Mutations at a nanobody interface with an archaeal DUF59 domain

The site on this archaeal DUF59 domain-containing protein poses a mixed chemical problem. A helix, a loop and a strand place nonpolar side chains among charges of both signs, so a binder must cover greasy surface while accommodating the polar groups around it. The binder here is a 124-residue nanobody, numbered sequentially along its chain, and every mutation is made in it. The structures and binding effects described are plausible, but all are computed and none is measured.

Target sequence: MSRKKRDYAARNLARILKERTDPHGYPMNDEGIVRRLTISDEGDVKMWLKPKMAHCPCCLHDMLLLKEEIGSQRGVSSVKFKIVDIPGSEEWDAALS

Starting nanobody, the initial working design: QVQLQESGGGLVQAGGSLRLSCAASEHLFDLLPTGWFRQAPGKEREFVAAISWSGSRTYYADSVKGRFTISRDNAKRTQYLQMSSLKPEDTAVYYCAASPSVRITTRESEYDYWGQGTQVTVSS

Computed backbone of the complex, before any changes:
């Protein structure tokens, strides 16, 4: 049962991230914004993200929209983002929690 | 429980070809780069090849470049290592692996998900 949940979550994430870019056209996949990704058996999604710019309110807003979109998907129980490899990452983490 | 399962290993003559397969049990692996490592008796496990999660980028160890081809078919949740022009030096246990780091990597420590391995033996 829990594997079905993770499998639905993974399928939906793949669809959402496939051709998605940030507001400046940088891709999510294949060495883009998404740097690491895990999904638990219970459908808990964790994504590590590196914004291309440390000070980008539109990028932060887009990540809030992405988090909501992922969270509404079948199989997803929770979504947690962790911002990596930029100065000020703690402020981003707080805004996205 | 086994999340990645290798198949296609065996005994082959030098100069021959072999295709290894790695089946994933879950769609999680559609989101991750995958690769192959190998370990010969008495040696450390070494990188062979890796492929990005979309399949658009590949990397190869110098010792196999031009002879091995990695590919993936996400619809079947399977990746492949086509091995050609095999040499006795290619004899090893071959492991399929996947990394939660979406960045493609040759570093063994970056891979969290591993198969149990399949033996490839190349005789002269």
């Amino acid at each position: 049962m829990s594997r079905k949940k993770r499998d639905y979550a993974a399928r939906n994430l793949a669809r959402i991230l496939k051709e998605r870019t940030d507001p400046h056209g940088y891709p999510m996949n294949d060495e883009g914004i998404v740097r690491r990704l895990t999904i638990s058996d219970e459908g808990d999604v964790k994504m590590w993200l590196k914004p291309k710019m440390a000070h980008c309110p539109c990028c932060l807003h887009d990540m809030l929209l992405l988090k909501e979109e992922i969270g509404s998907q079948r199989g997803v129980s929770s979504v947690k983002f962790k911002i990596v490899d930029i100065p000020g990452s703690e402020e981003w983490d707080a805004a996205l929690s | 429980q086994v999340q990645l399962q290798e198949s296609g290993g065996g005994l082959v003559q030098a100069g021959g070809s072999l295709r290894l397969s790695c089946a994933a049990s879950e769609h999680l692996f559609d989101l991750l780069p995958t690769g192959w490592f190998r370990q010969a008796p008495g040696k450390e496990r070494e990188f062979v090849a890796a492929i990005s999660w979309s399949g658009s980028r590949t990397y190869y160890a110098d010792s196999v470049k031009g002879r091995f081809t990695i590919s993936r078919d996400n619809a079947k949740r399977t990746q492949y290592l086509q091995m050609s022009s095999l040499k006795p030096e290619d004899t090893a246990v071959y492991y399929c692996a996947a990394s939660p780091s979406v960045r493609i990597t040759t570093r063994e420590s970056e891979y969290d998900y591993w198969g149990q391995g399949t033996q490839v033996t190349v005789s002269s």

The first design changes Trp53 to Ser in CDR2, where the tryptophan packs against target Leu17, Asn29 and Asp30 and hydrogen-bonds to Asp30. It ranks higher and becomes the working design. The serine only grazes Asp30, while nanobody Arg57 and Ile104 make new contacts with target Glu31. Removing the bulky ring may let the loops settle differently.

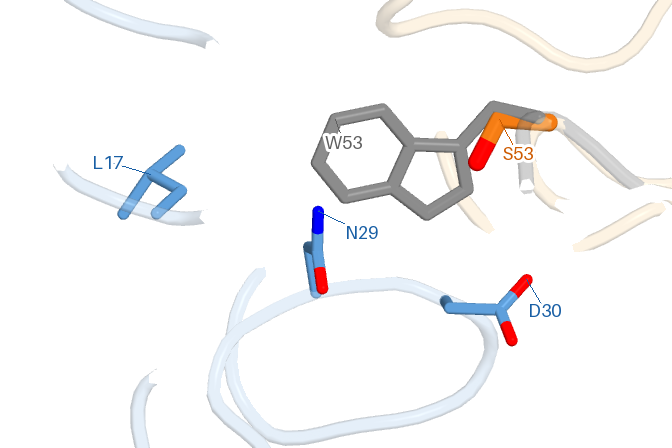
Trp53 to Ser near target Leu17, Asn29 and Asp30, with the old side chain in gray, the new one in orange and target residues in blue. Here and below, any dashes link polar atoms that lie close in one sampled model; only those that persist from model to model count as bonds in the text.

The next design combines Arg57 to Lys in CDR2 with Ser101 to Thr in CDR3. The arginine rests against target Glu31, and the serine brushes target Arg35 and Arg36. The pair is predicted to be tolerated, without a gain, and is not kept. Both conservative replacements reproduce the old contacts.

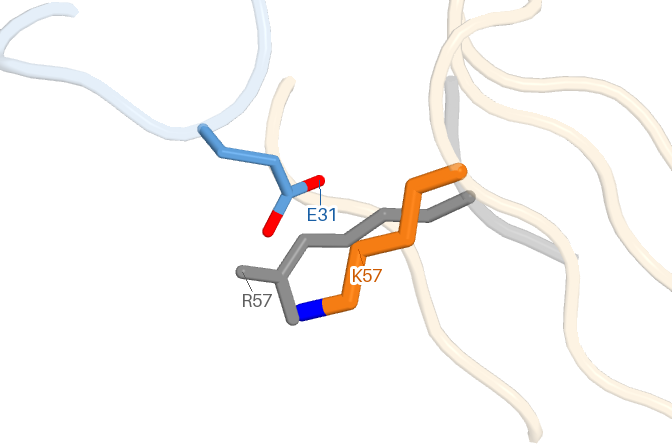
Arg57 to Lys beside target Glu31.

Pro100 to Val alters a CDR3 residue that packs on target Arg36 and forms a backbone hydrogen bond with target Leu37. This design is predicted to bind worse and is dropped. Valine hardly reaches either residue, and nanobody Asp112 loses its salt bridge to Arg36. The rigid proline ring probably holds the loop against the strand.

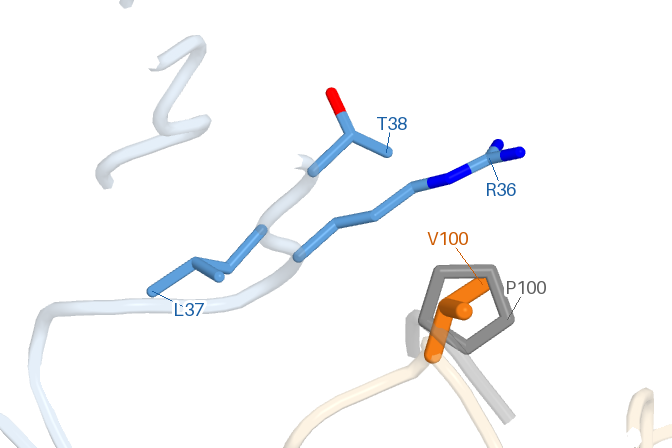
Pro100 to Val beside target Arg36, Leu37 and Thr38.

Glu26 to Tyr in CDR1 is paired with Arg103 to Tyr in CDR3. The glutamate forms salt bridges with target Arg3 and Arg6, while the arginine bonds to target Glu31 and lies against the like-charged Arg35. The design ranks far lower and is discarded. No reliable pose emerges, and although lost charge pairing is a plausible cause, the two effects cannot be separated.

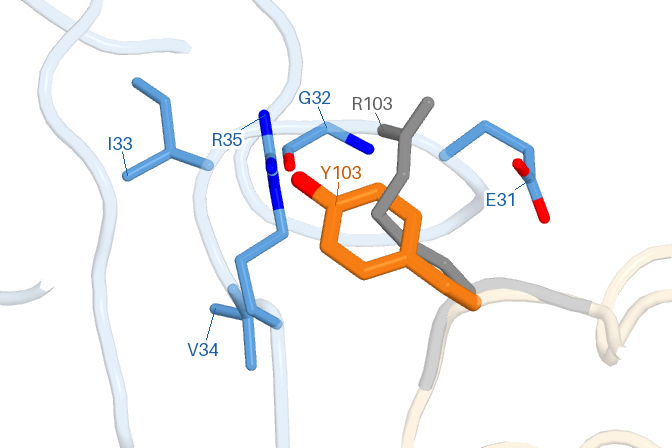
Arg103 to Tyr, laid onto the earlier design's pose, near target Glu31, Val34 and Arg35.

Another design joins Glu26 to Gln, at the same salt-bridging position, with Leu28 to Phe, where the leucine packs on target Ile39. The pair is predicted to be severely damaging and is rejected. The nanobody's placement is again uncertain. Either the missing charge or the larger ring could be responsible.

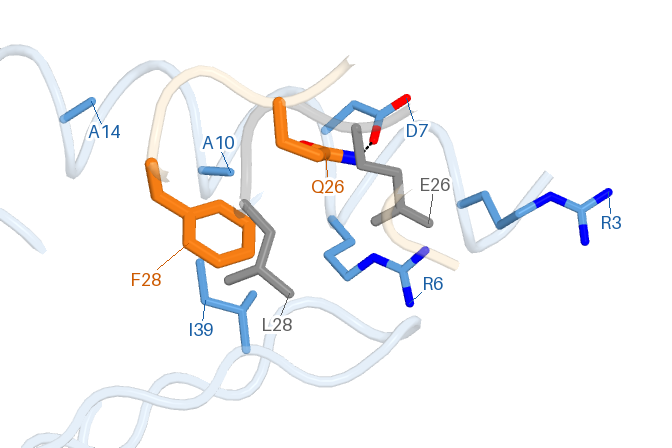
Glu26 to Gln and Leu28 to Phe near target Arg3, Arg6 and Ile39.

Val102 to Arg changes a CDR3 residue that lies on target Val34, Arg35 and Arg36 and pairs with the Arg35 backbone. Predicted to bind better, this becomes the working design. Arginine keeps those contacts, reaches target Glu31, and hydrogen-bonds to Asn29 and the Val34 backbone. Its longer reach appears to outweigh the loss of hydrogen bonds from nanobody Ser54 and Ser56 to target Asp30.

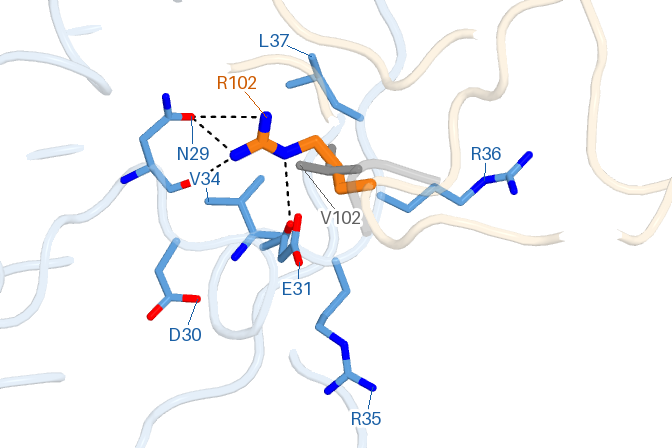
Val102 to Arg near target Asn29, Glu31, Val34 and Arg35.

Ser53 to Trp is then combined with Pro100 to Glu. The serine has no stable contact at this point, and the proline still sits on target Arg36 and Leu37. The design ranks far lower and is set aside. Tryptophan regains its earlier contacts, but Glu100 makes no lasting ones, and bonds to target Arg3, Asp7 and Asn29 disappear. Renewed CDR2 contact may come at the expense of the other loops.

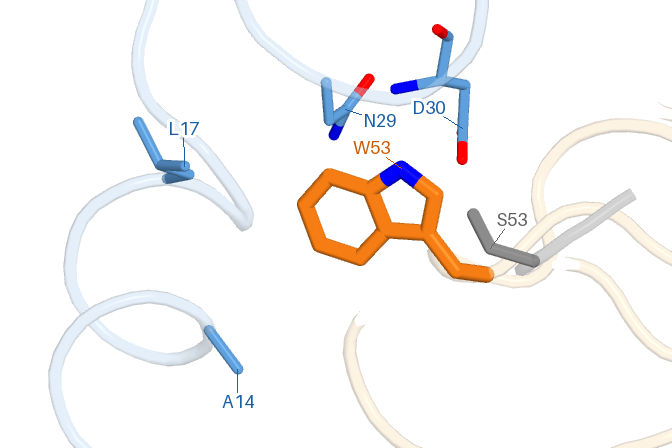
Ser53 to Trp near target Leu17, Asn29 and Asp30.

Pro100 to Glu alone replaces the same strand-facing proline. It is predicted to be damaging, though less so than the pair, and is not kept. Glutamate retains the backbone bond to target Leu37, touches Thr38 and forms a salt bridge with Arg36. However, nanobody Asp112 loses its own bridge to Arg36, and His27 loses a hydrogen bond to target Asp7. One charge pair seems merely to replace another, at the cost of proline's rigidity.

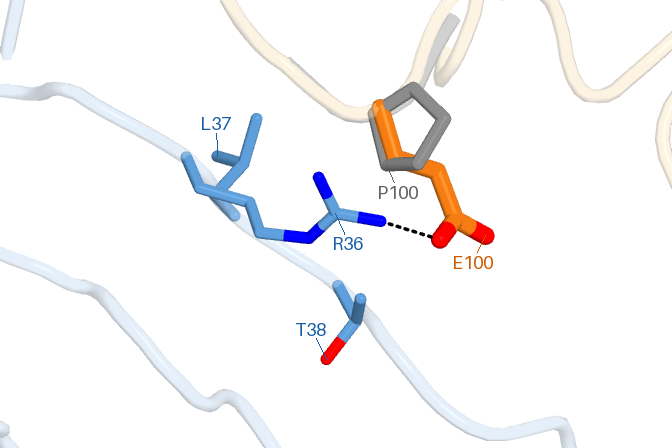
Pro100 to Glu beside target Arg36, Leu37 and Thr38.

Leu28 to Trp enlarges the CDR1 side chain that packs on target Ile39. Predicted binding is much worse, so leucine stays. Tryptophan leaves Ile39 and only skims target Ala10, which suggests that the ring does not fit the space.

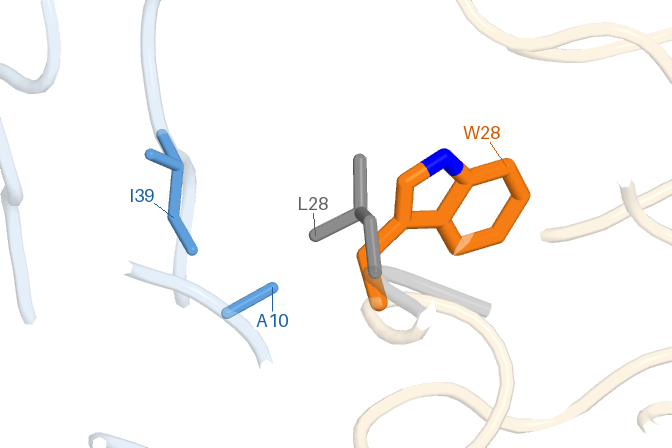
Leu28 to Trp near target Ala10 and Ile39.

Arg102 to Leu removes the side chain that hydrogen-bonds to target Asn29 and Val34. The design ranks about level, and arginine is retained. Leucine packs on target Asn29, Val34 and Arg36 and keeps the backbone bond to Arg35, while nanobody Ser53 and Ser54 form bonds to target Asp30. Reaching Asn29, which valine does not do, may matter more than carrying a charge.

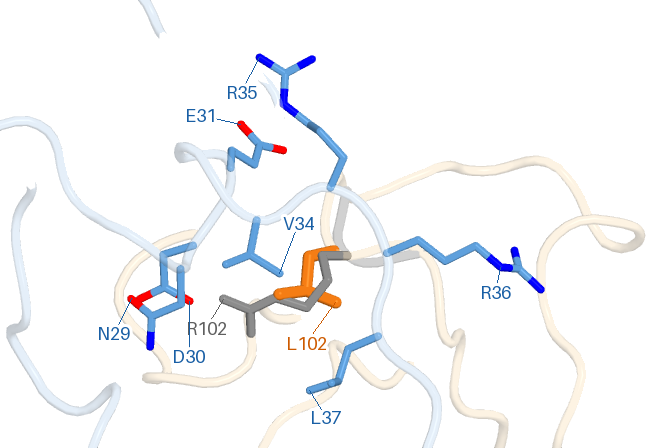
Arg102 to Leu near target Asn29, Val34, Arg35 and Arg36.

Leu31 to Trp alters the CDR1 residue that covers target Leu13, Ala14 and Leu37, between helix and strand. This design ranks lower and is dropped. The ring extends to target Leu17 and Asn29, but the Glu26 bridge to target Arg3 and an Arg102 hydrogen bond to Asn29 are lost. The added bulk probably displaces neighboring contacts.

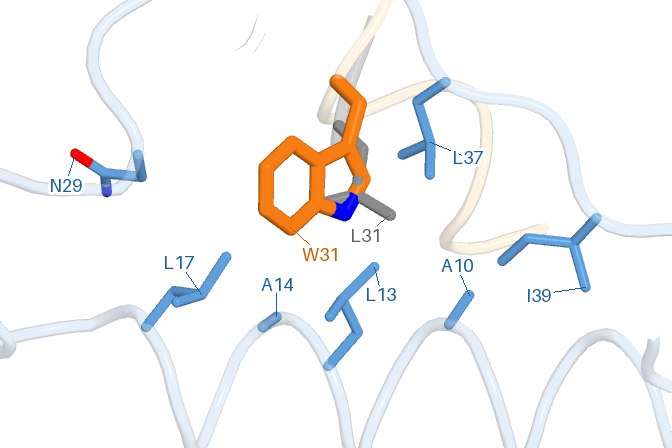
Leu31 to Trp near target Leu13, Ala14, Leu17, Asn29 and Leu37.

Glu26 to Ser shortens and neutralizes the partner of target Arg3 and Arg6. The mutation is predicted to be highly damaging and is rejected. Serine makes only a glancing contact with target Asp7, and neighboring His27 loses a hydrogen bond to that residue. Every design lacking Glu26 fares badly, consistent with a need for negative charge here.

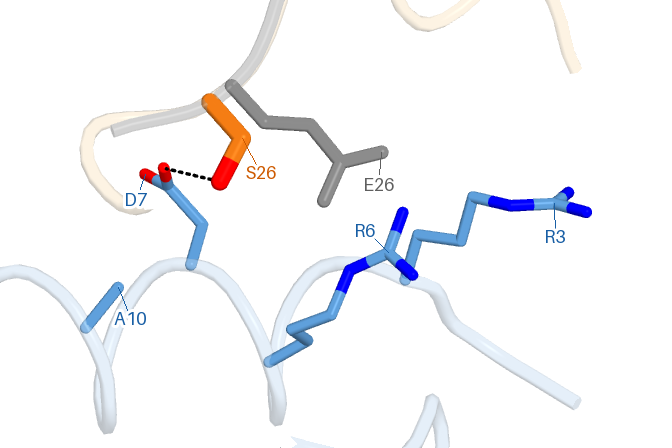
Glu26 to Ser near target Arg3, Arg6 and Asp7.

His27 to Asn changes a CDR1 residue that hydrogen-bonds to target Asp7 and packs on Asp7 and Arg11. It is predicted to be tolerated but brings no advantage, so histidine remains. Asparagine preserves these interactions and adds contact with target Ala10 and the Asp7 backbone. A compact hydrogen-bonding group appears sufficient.

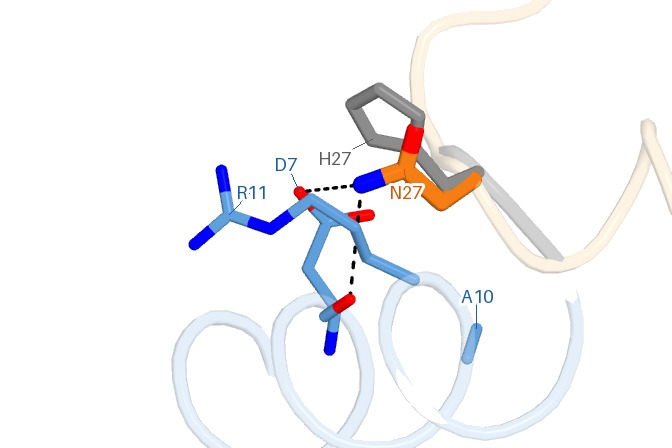
His27 to Asn beside target Asp7, Ala10 and Arg11.

Ser54 to Thr in CDR2 is made together with Ser101 to Asn in CDR3. Ser54 has no persistent contact, and Ser101 lightly touches target Arg35 and Arg36. The pair is predicted to be advantageous and is carried into the working design. Thr54 grazes target Asn29, and Asn101 hydrogen-bonds to Arg36, which nanobody Arg102 no longer packs against. The new bond is a plausible contributor, but neither mutation is tested alone.

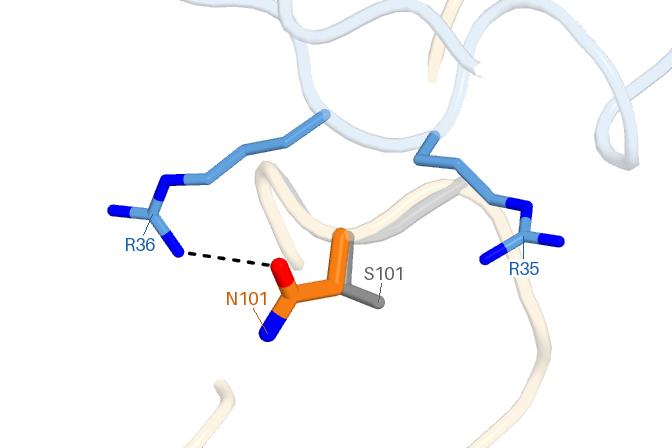
Ser101 to Asn beside target Arg35 and Arg36.

Glu108 to Pro affects a CDR3 position with no regular target contact. The rank is essentially unchanged, and the mutation is not adopted. Proline also stays clear of the target, which probably explains the neutral result, although nanobody Leu31 gains contact with target Ala10.

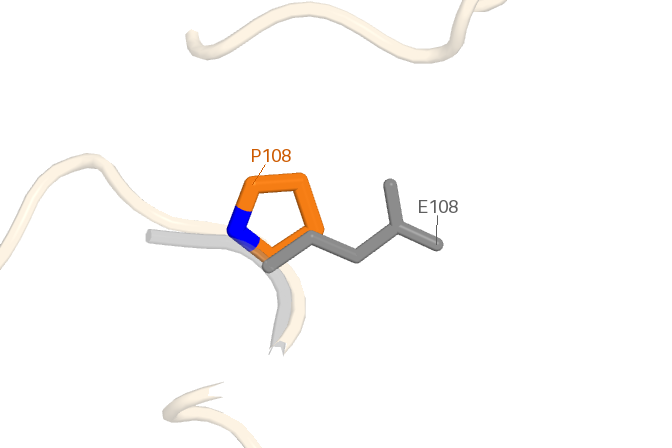
Glu108 to Pro, with no target residue close enough to be drawn.

Leu31 to Asn puts an amide where leucine packs on target Leu13, Ala14 and Leu37. This design is predicted to bind far worse and is discarded. Asparagine hydrogen-bonds to the backbone of target Ala10 but loses Leu13, and contacts from nanobody His27 and Arg102 also fall away. A polar group is probably a poor cover for this nonpolar patch.

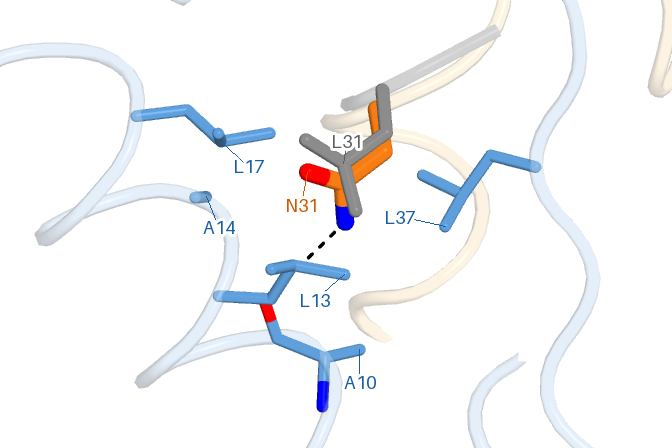
Leu31 to Asn near target Ala10, Leu13, Ala14 and Leu37.

Ile104 to Leu swaps a CDR3 residue that has no stable contact in the working design. The predicted effect is neutral, and isoleucine is kept. Leucine likewise stays off the target, so the exchange of isomers presumably matters little.

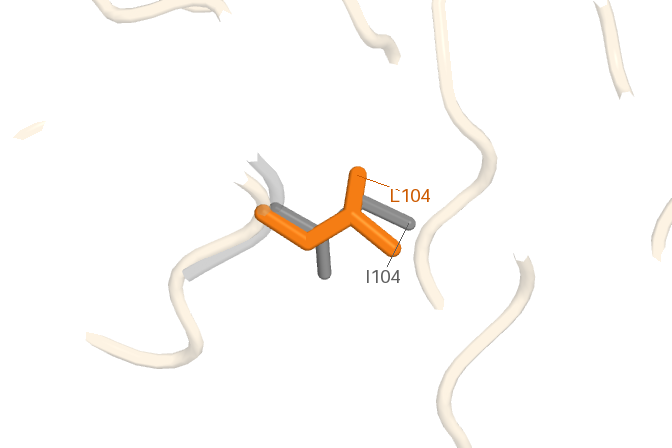
Ile104 to Leu, with no target residue close enough to be drawn.

Leu28 to Lys introduces a charge at the position that packs on target Ile39. The design ranks far lower and is rejected. Lysine loses Ile39 and lies near the positive target Arg6, while nanobody His27 and Arg102 each lose contacts. Lost nonpolar packing, shared with the tryptophan variant, is the likely cause, perhaps compounded by repulsion.

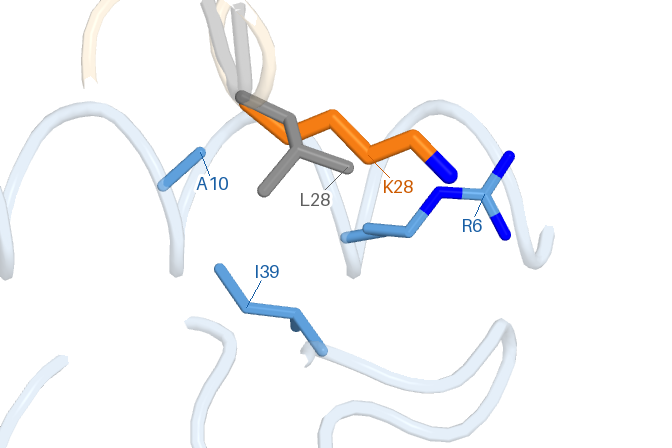
Leu28 to Lys near target Arg6, Ala10 and Ile39.

The best design overall carries Trp53 to Ser, Ser54 to Thr, Ser101 to Asn and Val102 to Arg. It ranks far higher than the starting nanobody, and its interface is predicted with confidence.

Final sequence: QVQLQESGGGLVQAGGSLRLSCAASEHLFDLLPTGWFRQAPGKEREFVAAISSTGSRTYYADSVKGRFTISRDNAKRTQYLQMSSLKPEDTAVYYCAASPNRRITTRESEYDYWGQGTQVTVSS

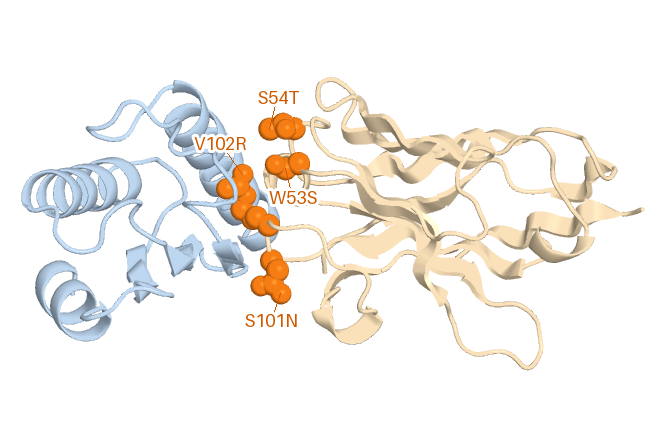
The final complex, with the target in pale blue, the nanobody in pale orange and side chains that differ from the start as orange spheres.

Against this target, the predictions favor a CDR1 with an acidic residue at 26 facing target Arg6, a hydrogen-bonding histidine or asparagine at 27 facing Asp7, and leucines at 28 and 31 covering Ile39 and the Leu13, Ala14 and Leu37 patch. In CDR3 they favor proline at 100 and arginine or leucine at 102, both positions pairing with the backbone of the target strand. The best design also meets target Arg36 with Asn101 and Asp112, and target Glu31 with Arg57 and Arg103, though their separate contributions are untested. In CDR2, serine is preferred to tryptophan at 53. The changes to avoid are neutralizing position 26, placing bulky or polar side chains at 28 or 31, and replacing Pro100, even where the substitute gains a contact of its own.